# A minibinder against a Puppervirus helix-turn-helix protein

The target, a helix-turn-helix DNA binding domain protein from Puppervirus: MTPPRARTTDPETSHFAAPDNPTRLAQRLALLRAYRGSSRPLCDADAAARAGLTSEDGAWKRCSDLRAEGLVEFVLDSHGHALKVGGPRGRLVRISRITAAGRAYLRGR

The starting design, an 81-residue minibinder: SAELSEEDRENRRRHRAKYALAKELIEIKKSGDKAKKKEFKKKVKALAKELKKDGVPPKFVLEDIKWGVENPEEFKKLAAQ

Predicted starting complex, target first:
């Protein structure tokens, strides 16, 4: 079932579809605002920190969800591969930025 | 609408302010001017204090400026949006 995005058999539900619960919606909005307010692309850990989220909040899953929905995107190098930078734990990590769709999503909120 | 674009305008202003500070820091690193470095730190603290009222932790302001010094072309593109 895809009630947040689905327009299956009940057209009214597709217009009011929300994430599975209010906490998840709040986390998604906080992360999107973190990406929008940053002057740099952010890895998942930095986006979570700016959104005030911890590992117990599942922030990395929310960042993945936002990318799957097209609201944020990996920054790519000149060859079209995901750009990797040094992360907080000293390993290479991918970084993301908000998309036009993500900005539009926030304007509707 | 004006309400929806107001947040975008504020974020753009904040990006431009951070971009200007990153350019100042580049010139300070070249010159080694300690007086300009002291004034730069005051400007960063003032911007961070302003953004703290809107819930932005002060450390992220300096992080963005430092990133812009290390990534000037990417920062220029972001500030032009």
């Amino acid at each position: 079932m895809t009630p947040p995005r689905a327009r299956t058999t009940d057209p009214e539900t597709s217009h009011f579809a929300a994430p599975d619960n209010p906490t998840r919606l709040a986390q998604r909005l906080a992360l999107l605002r973190a990406y929008r307010g940053s002057s740099r692309p952010l890895c998942d850990a930095d986006a979570a920190a700016r959104a005030g989220l911890t590992s117990e909040d599942g922030a990395w899953k929310r960042c993945s969800d936002l990318r799957a929905e097209g609201l944020v995107e990996f920054v790519l190098d000149s060859h079209g591969h995901a750009l990797k930078v040094g992360g907080p734990r000293g390993r290479l990590v991918r970084i993301s930025r908000i998309t036009a769709a993500g900005r539009a999503y926030l304007r509707g909120r | 609408s004006a309400e929806l674009s107001e947040e975008d305008r504020e974020n753009r202003r904040r990006h431009r302010a951070k971009y200007a500070l990153a350019k100042e820091l580049i010139e300070i690193k070249k010159s080694g001017d300690k007086a300009k470095k002291k004034e730069f730190k005051k400007k960063v603290k003032a911007l961070a204090k302003e953004l703290k009222k809107d819930g932005v932790p002060p450390k992220f302001v300096l992080e963005d400026i430092k990133w812009g010094v290390e990534n000037p072309e990417e920062f220029k593109k972001l500030a032009a949006q």

The site centred on a target loop, S38 to P41, with arginines in and around it: R36, R40, R50 and R107. In the starting design, helix 1 of the binder laid E7, D8, N11, H15 and K18 along target R107, R36 and the start of the loop. Helix 3 brought F60, E63, D64 and W67 against the loop and target A49 and R50, while F75 and L78 of helix 4 rested on target S39.

All structures here were computed, and every effect on binding reflects a model's judgement of the interface, not a measurement. Each variant was made from the baseline, the best design up to that point, and compared with it.

## Helices 3 and 4, and the start of helix 1

The first variant combined L4Y with W67D and came out behind in the prediction. Binder L4 had made no steady contact, whereas W67 had lain against target R40 and P41. The variant could not be placed reliably on the target, so it had no new contacts to read. Aspartate might seem a good partner for an arginine, but it lacks the broad face that tryptophan offers to a proline ring. That loss was a plausible cause, although L4Y could have contributed.

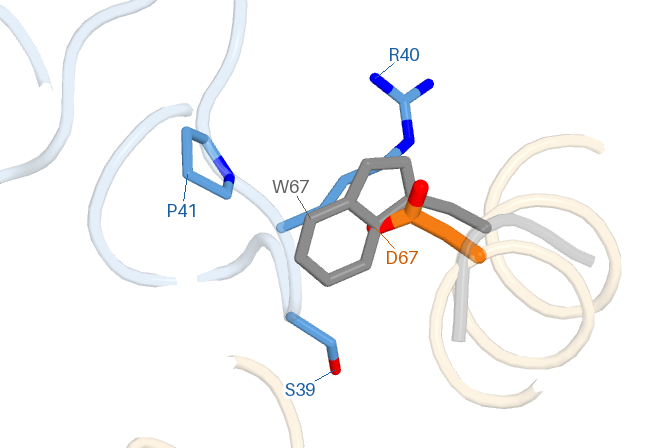
W67D beside target S39, R40 and P41, with the old side chain in gray, the new one in orange and the target's residues in blue. The close-ups each come from a single predicted structure, whose polar contacts are dashed; a bond that most other predictions lack is treated as absent in the text.

D64S with W67F also ranked worse. Binder D64 had touched target S39, hydrogen-bonded to its backbone and formed salt bridges with R40 and R50. Serine gave up the charge and some reach, while phenylalanine offered target R40 and P41 a smaller ring. The model found no dependable arrangement, and either mutation could have been responsible.

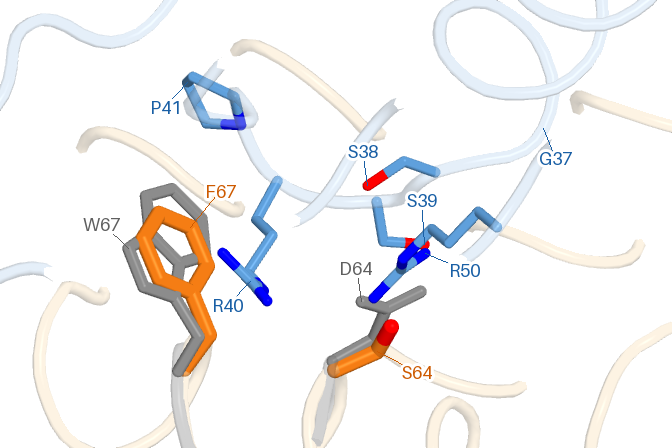
D64S and W67F near target S39, R40, P41 and R50, with the variant laid onto the baseline's pose.

F75Y, on its own, was predicted to impair binding. Binder F75 had sat against target S39, and adding just a hydroxyl left the docking uncertain. Perhaps there was no room for a longer ring, or no partner for its polar tip.

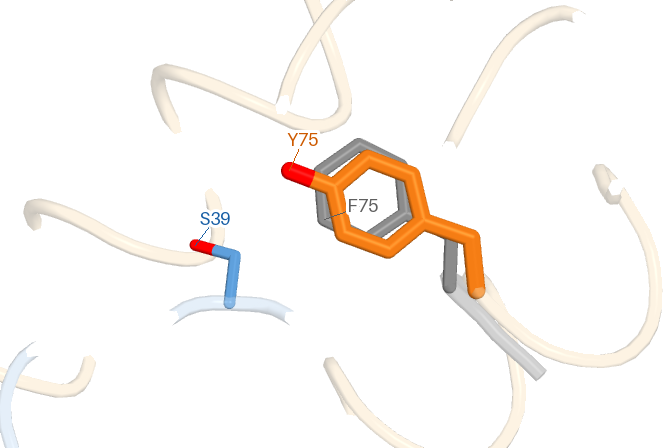
F75Y next to target S39.

The pair D8N and F60L made the binder less likely to bind, by the model. Asparagine removed the charge behind binder D8's salt bridge with target R107, and leucine replaced the ring that had covered target A49 and R50. No trustworthy complex emerged to help separate the effects.

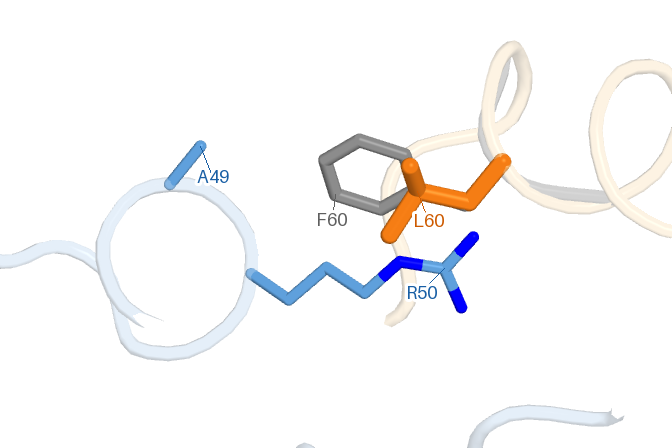
F60L near target A49 and R50, with the variant laid onto the baseline's pose.

L4W with D8Q came out behind in the prediction, again without a settled position on the target. Glutamine could not keep the salt bridge from binder D8 to target R107, and tryptophan added bulk where L4 had had no lasting partner. Lost charge, crowding or both may have mattered.

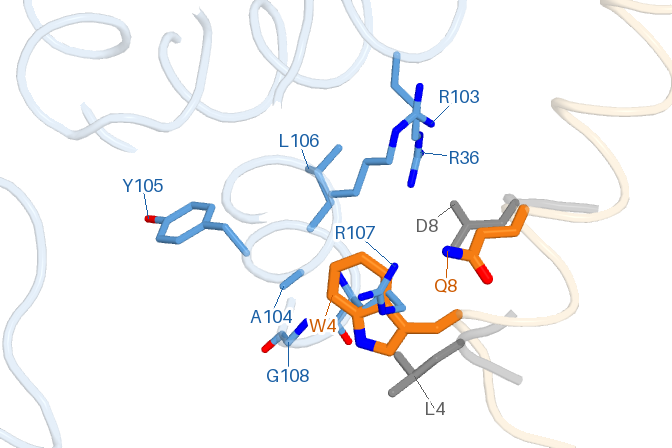
L4W and D8Q near target R36, R103 and R107, with the variant laid onto the baseline's pose.

Combining F60L with D64E ranked worse. Glutamate preserved the charge of binder D64 but carried it one methylene farther out, which might have spoiled the fit among target S39, R40 and R50. With the F60 ring also gone and the complex poorly defined, that remained a guess.

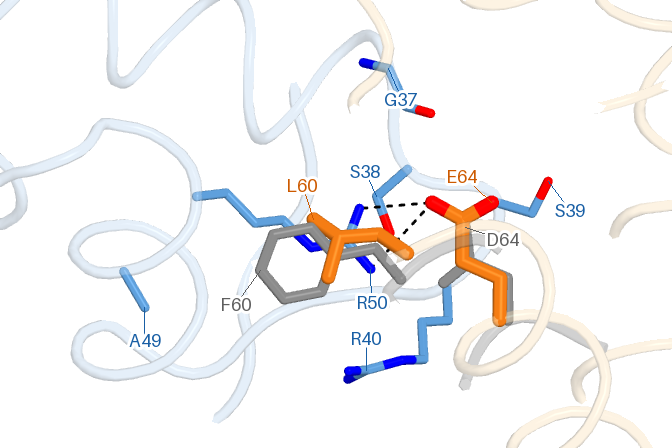
D64E and F60L beside target S39, R40, A49 and R50.

F60L was then made alone, and it was predicted to weaken binding. Leucine is hydrophobic but branched, and probably could not reproduce the flat contact of binder F60 with target A49 and R50. This mutation sufficed to unsettle the docking, so the earlier pairs containing it said little about D8N or D64E.

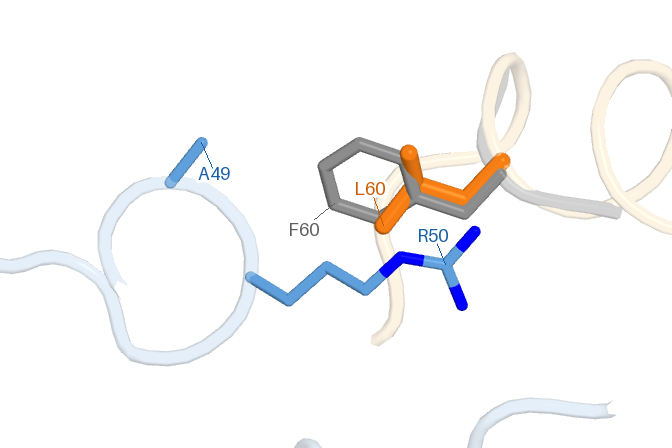
F60L beside target A49 and R50, with the variant laid onto the baseline's pose.

With F60K, the design ranked worse and had no convincing placement. Lysine removed the same ring and introduced a positive charge near target R50 and R40, where repulsion would be expected.

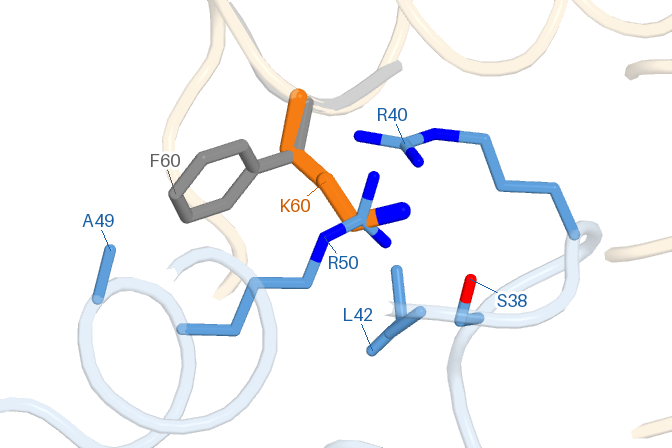
F60K among target R40, A49 and R50, with the variant laid onto the baseline's pose.

## Helix 1 along R36 and S39

E7D left the ranking essentially unchanged. Binder E7 had both leaned on target R36 and formed a salt bridge with it. The shorter aspartate kept the bridge and lost the packing, suggesting that the extra length mattered little. The baseline retained E7.

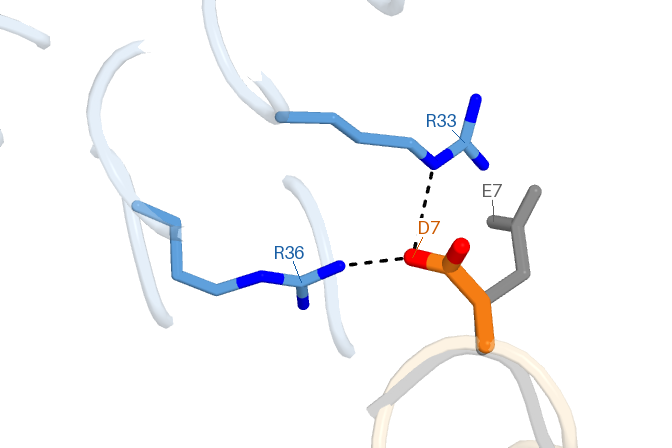
E7D near target R33 and R36, with the old binder laid onto the new pose.

K18E came out about level in the prediction. Like the lysine, binder E18 hydrogen-bonded to target S39, and it also nestled against that residue; a serine hydroxyl can partner either charge. The binder shifted, however. Its E7 traded the salt bridge with target R36 for one with R107 and touched R103. Binder R14 gained a hydrogen bond to the backbone of target G37, while H15 lost its bonds to target S39 and the R36 backbone. Gains and losses apparently cancelled, and the mutation was not kept.

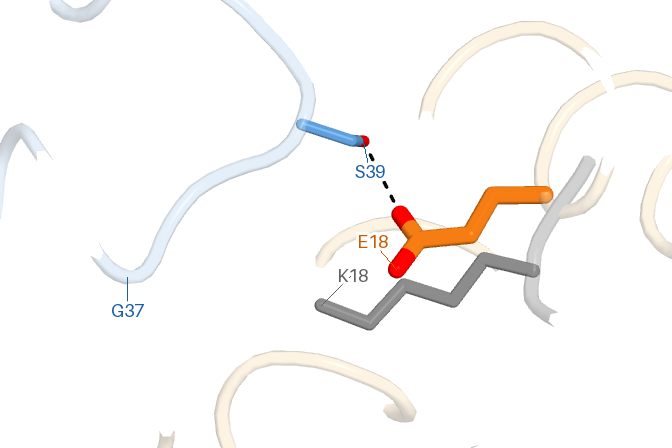
K18E beside target G37 and S39.

## Helix 3 against R40, P41 and R50

By the model, W67N made binding less likely. A small amide replaced the indole that had covered target R40 and P41, and no reliable complex was found. As a single mutation, it supported the idea that binder position 67 needed a large packing surface.

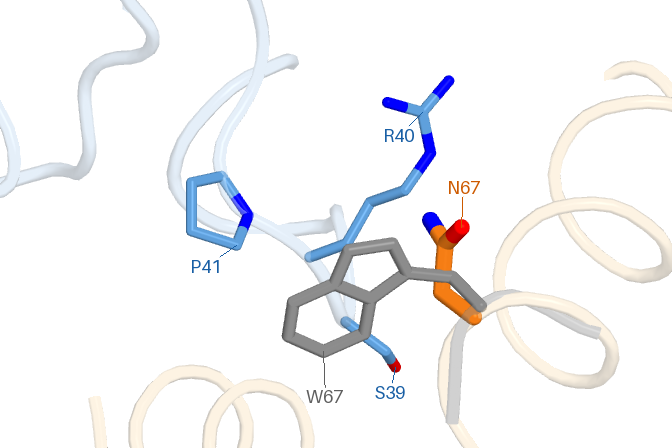
W67N near target S39, R40 and P41, with the variant laid onto the baseline's pose.

D8K together with F60R ranked worse, and its docking was unresolved. Binder D8, the partner of target R107, became positive, as did F60 beside target R50. Both mutations probably set like charges against each other, though their shares could not be separated. The starting design remained the baseline.

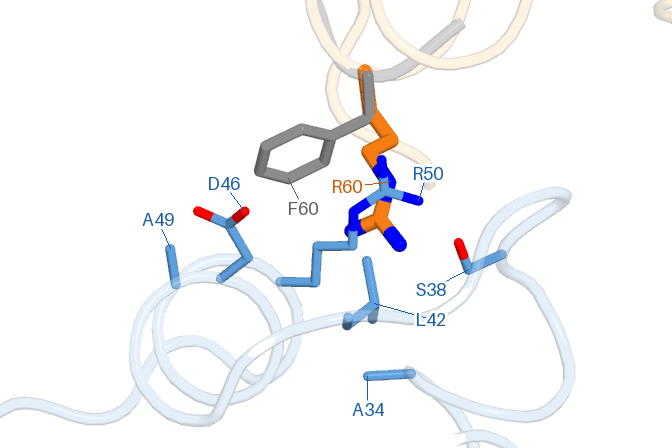
F60R near target D46, A49 and R50, with the variant laid onto the baseline's pose.

## Helix 4 beside S39

L78N came out far ahead in the prediction. Binder L78 had simply rested on target S39, whereas asparagine made a hydrogen bond to its backbone. Elsewhere, binder D64 gained a further hydrogen bond to S39, and H15 came against target G37. Loops often leave backbone groups unpaired, and the amide likely satisfied one that leucine could only cover. This variant became the baseline.

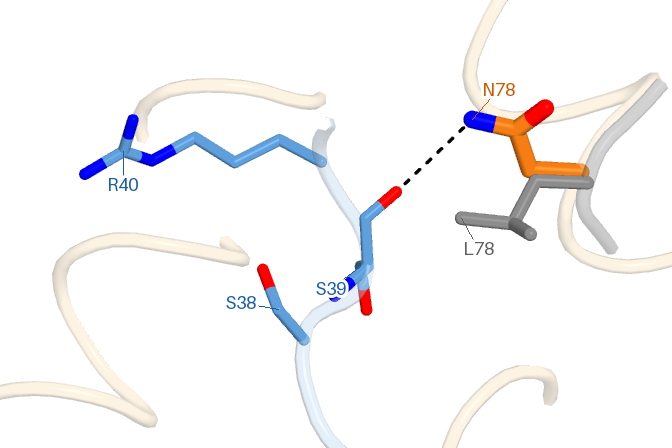
L78N beside target S38, S39 and R40.

Adding A2E and F75M was predicted to improve binding further. Binder position 2 had no steady contact before or after, and M75 lay against target S39 as the phenylalanine had. Binder H15 lost its contacts with target S38 and S39, so the contacts did not explain the gain. Flexible methionine may have fitted the loop more easily, or glutamate may have suited the helix start and the basic target, but neither was tested alone. Both joined N78 in the new baseline.

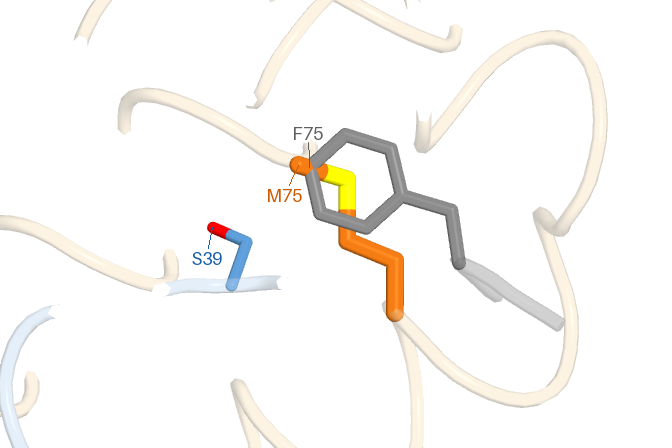
F75M next to target S39.

## The flanks in helices 3 and 1

P58G ranked about the same as this baseline and was not adopted. Neither proline nor glycine at binder position 58 held a contact with the target, consistent with the small part it seemed to play.

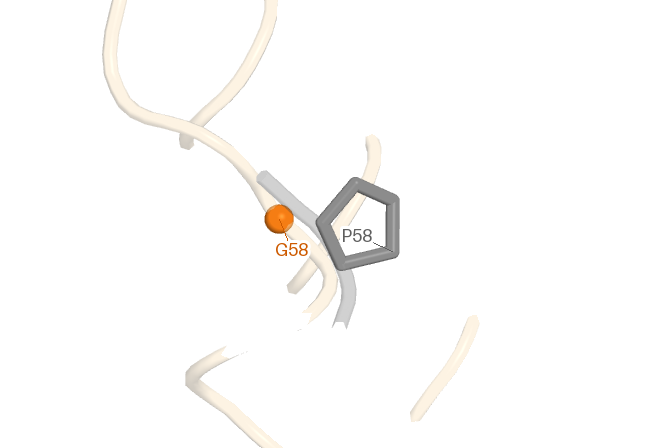
P58G, with no target residue close enough to be drawn.

For H15L with F60E, the prediction was again roughly a tie. Binder L15 gave up the histidine's hydrogen bond to the backbone of target R36 and settled against S39. Binder E60 still touched target R50 but no longer A49. Meanwhile binder D64 regained a salt bridge with target R40, and K18 lost its hydrogen bond to S39. The ring at position 60 was therefore replaceable in this setting. An acid may suit the nearby arginines better than leucine or a base, although H15L or the improved baseline could have compensated. Neither mutation was carried forward.

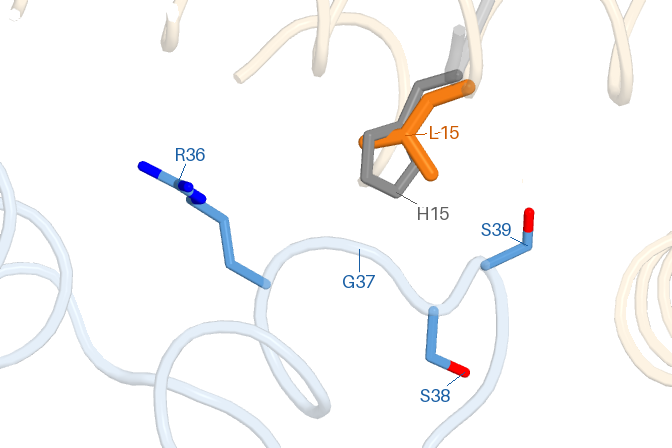
H15L near target R36, G37, S38 and S39.

L4Y with K18L fell far behind in the prediction. In this baseline, binder L4 lay against target R107, and K18 hydrogen-bonded to target S39 and the backbone of G37. Leucine at 18 could make neither bond, tyrosine at 4 may have crowded R107, and the model could no longer dock the binder with any certainty. Every variant with an aromatic at position 4 had ranked worse, but always with a second mutation, so the cause stayed open.

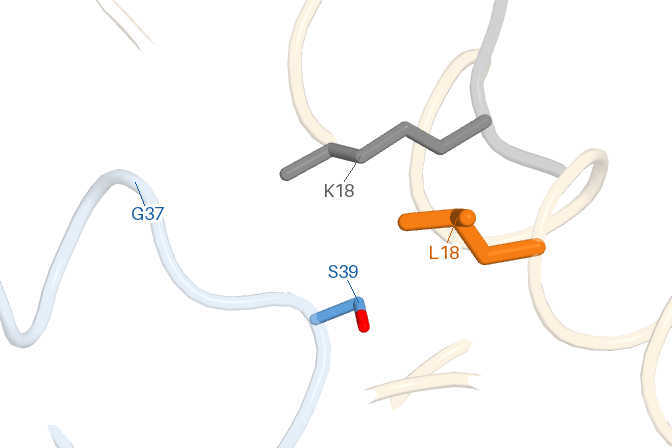
K18L beside target G37 and S39.

## The resulting interface

The best design overall carried A2E, F75M and L78N: SEELSEEDRENRRRHRAKYALAKELIEIKKSGDKAKKKEFKKKVKALAKELKKDGVPPKFVLEDIKWGVENPEEMKKNAAQ

It ranked far better than the start, and its interface was predicted with confidence. At the edges, binder E7 also reached target R33, E74 formed a salt bridge with target R97, and Q81 touched and hydrogen-bonded to target R103.

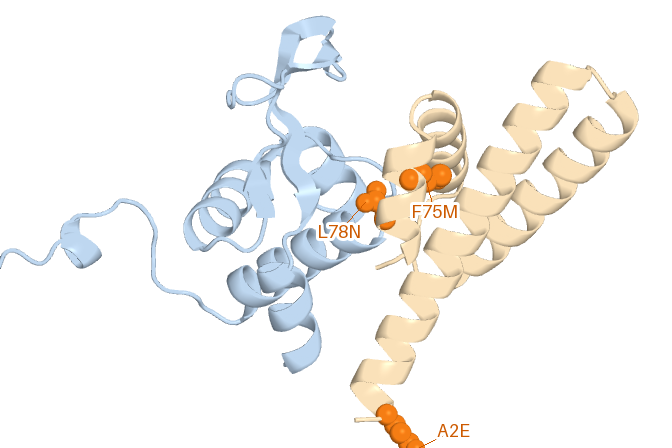
The whole final complex, with the target in pale blue, the binder in pale orange and the side chains that differ from the start as orange spheres.

## What this target wants

The predictions favored hydrogen-bonding partners around target S39 and its backbone. Asparagine at binder position 78 was the clearest case, alongside aspartate at 64 and a polar residue at 18, where lysine and glutamate ranked alike. For packing, they favored tryptophan at 67 over target R40 and P41, and methionine at 75 against S39, the latter tested only with A2E. Phenylalanine at 60 suited target A49 and R50, with glutamate tolerated in one combination.

The best modelled interface met the target's arginines with acids at binder positions 7, 8, 63, 64 and 74. Either acid served at 7, while 8 and 64 were changed only in pairs, and 63 and 74 were never varied.

The predictions argued against leucine or a positive charge at binder position 60, a small polar residue at 67 and tyrosine at 75. On weaker evidence from paired mutations, they also disfavored aromatics at 4, leucine at 18, and replacing the aspartate at 8 or 64.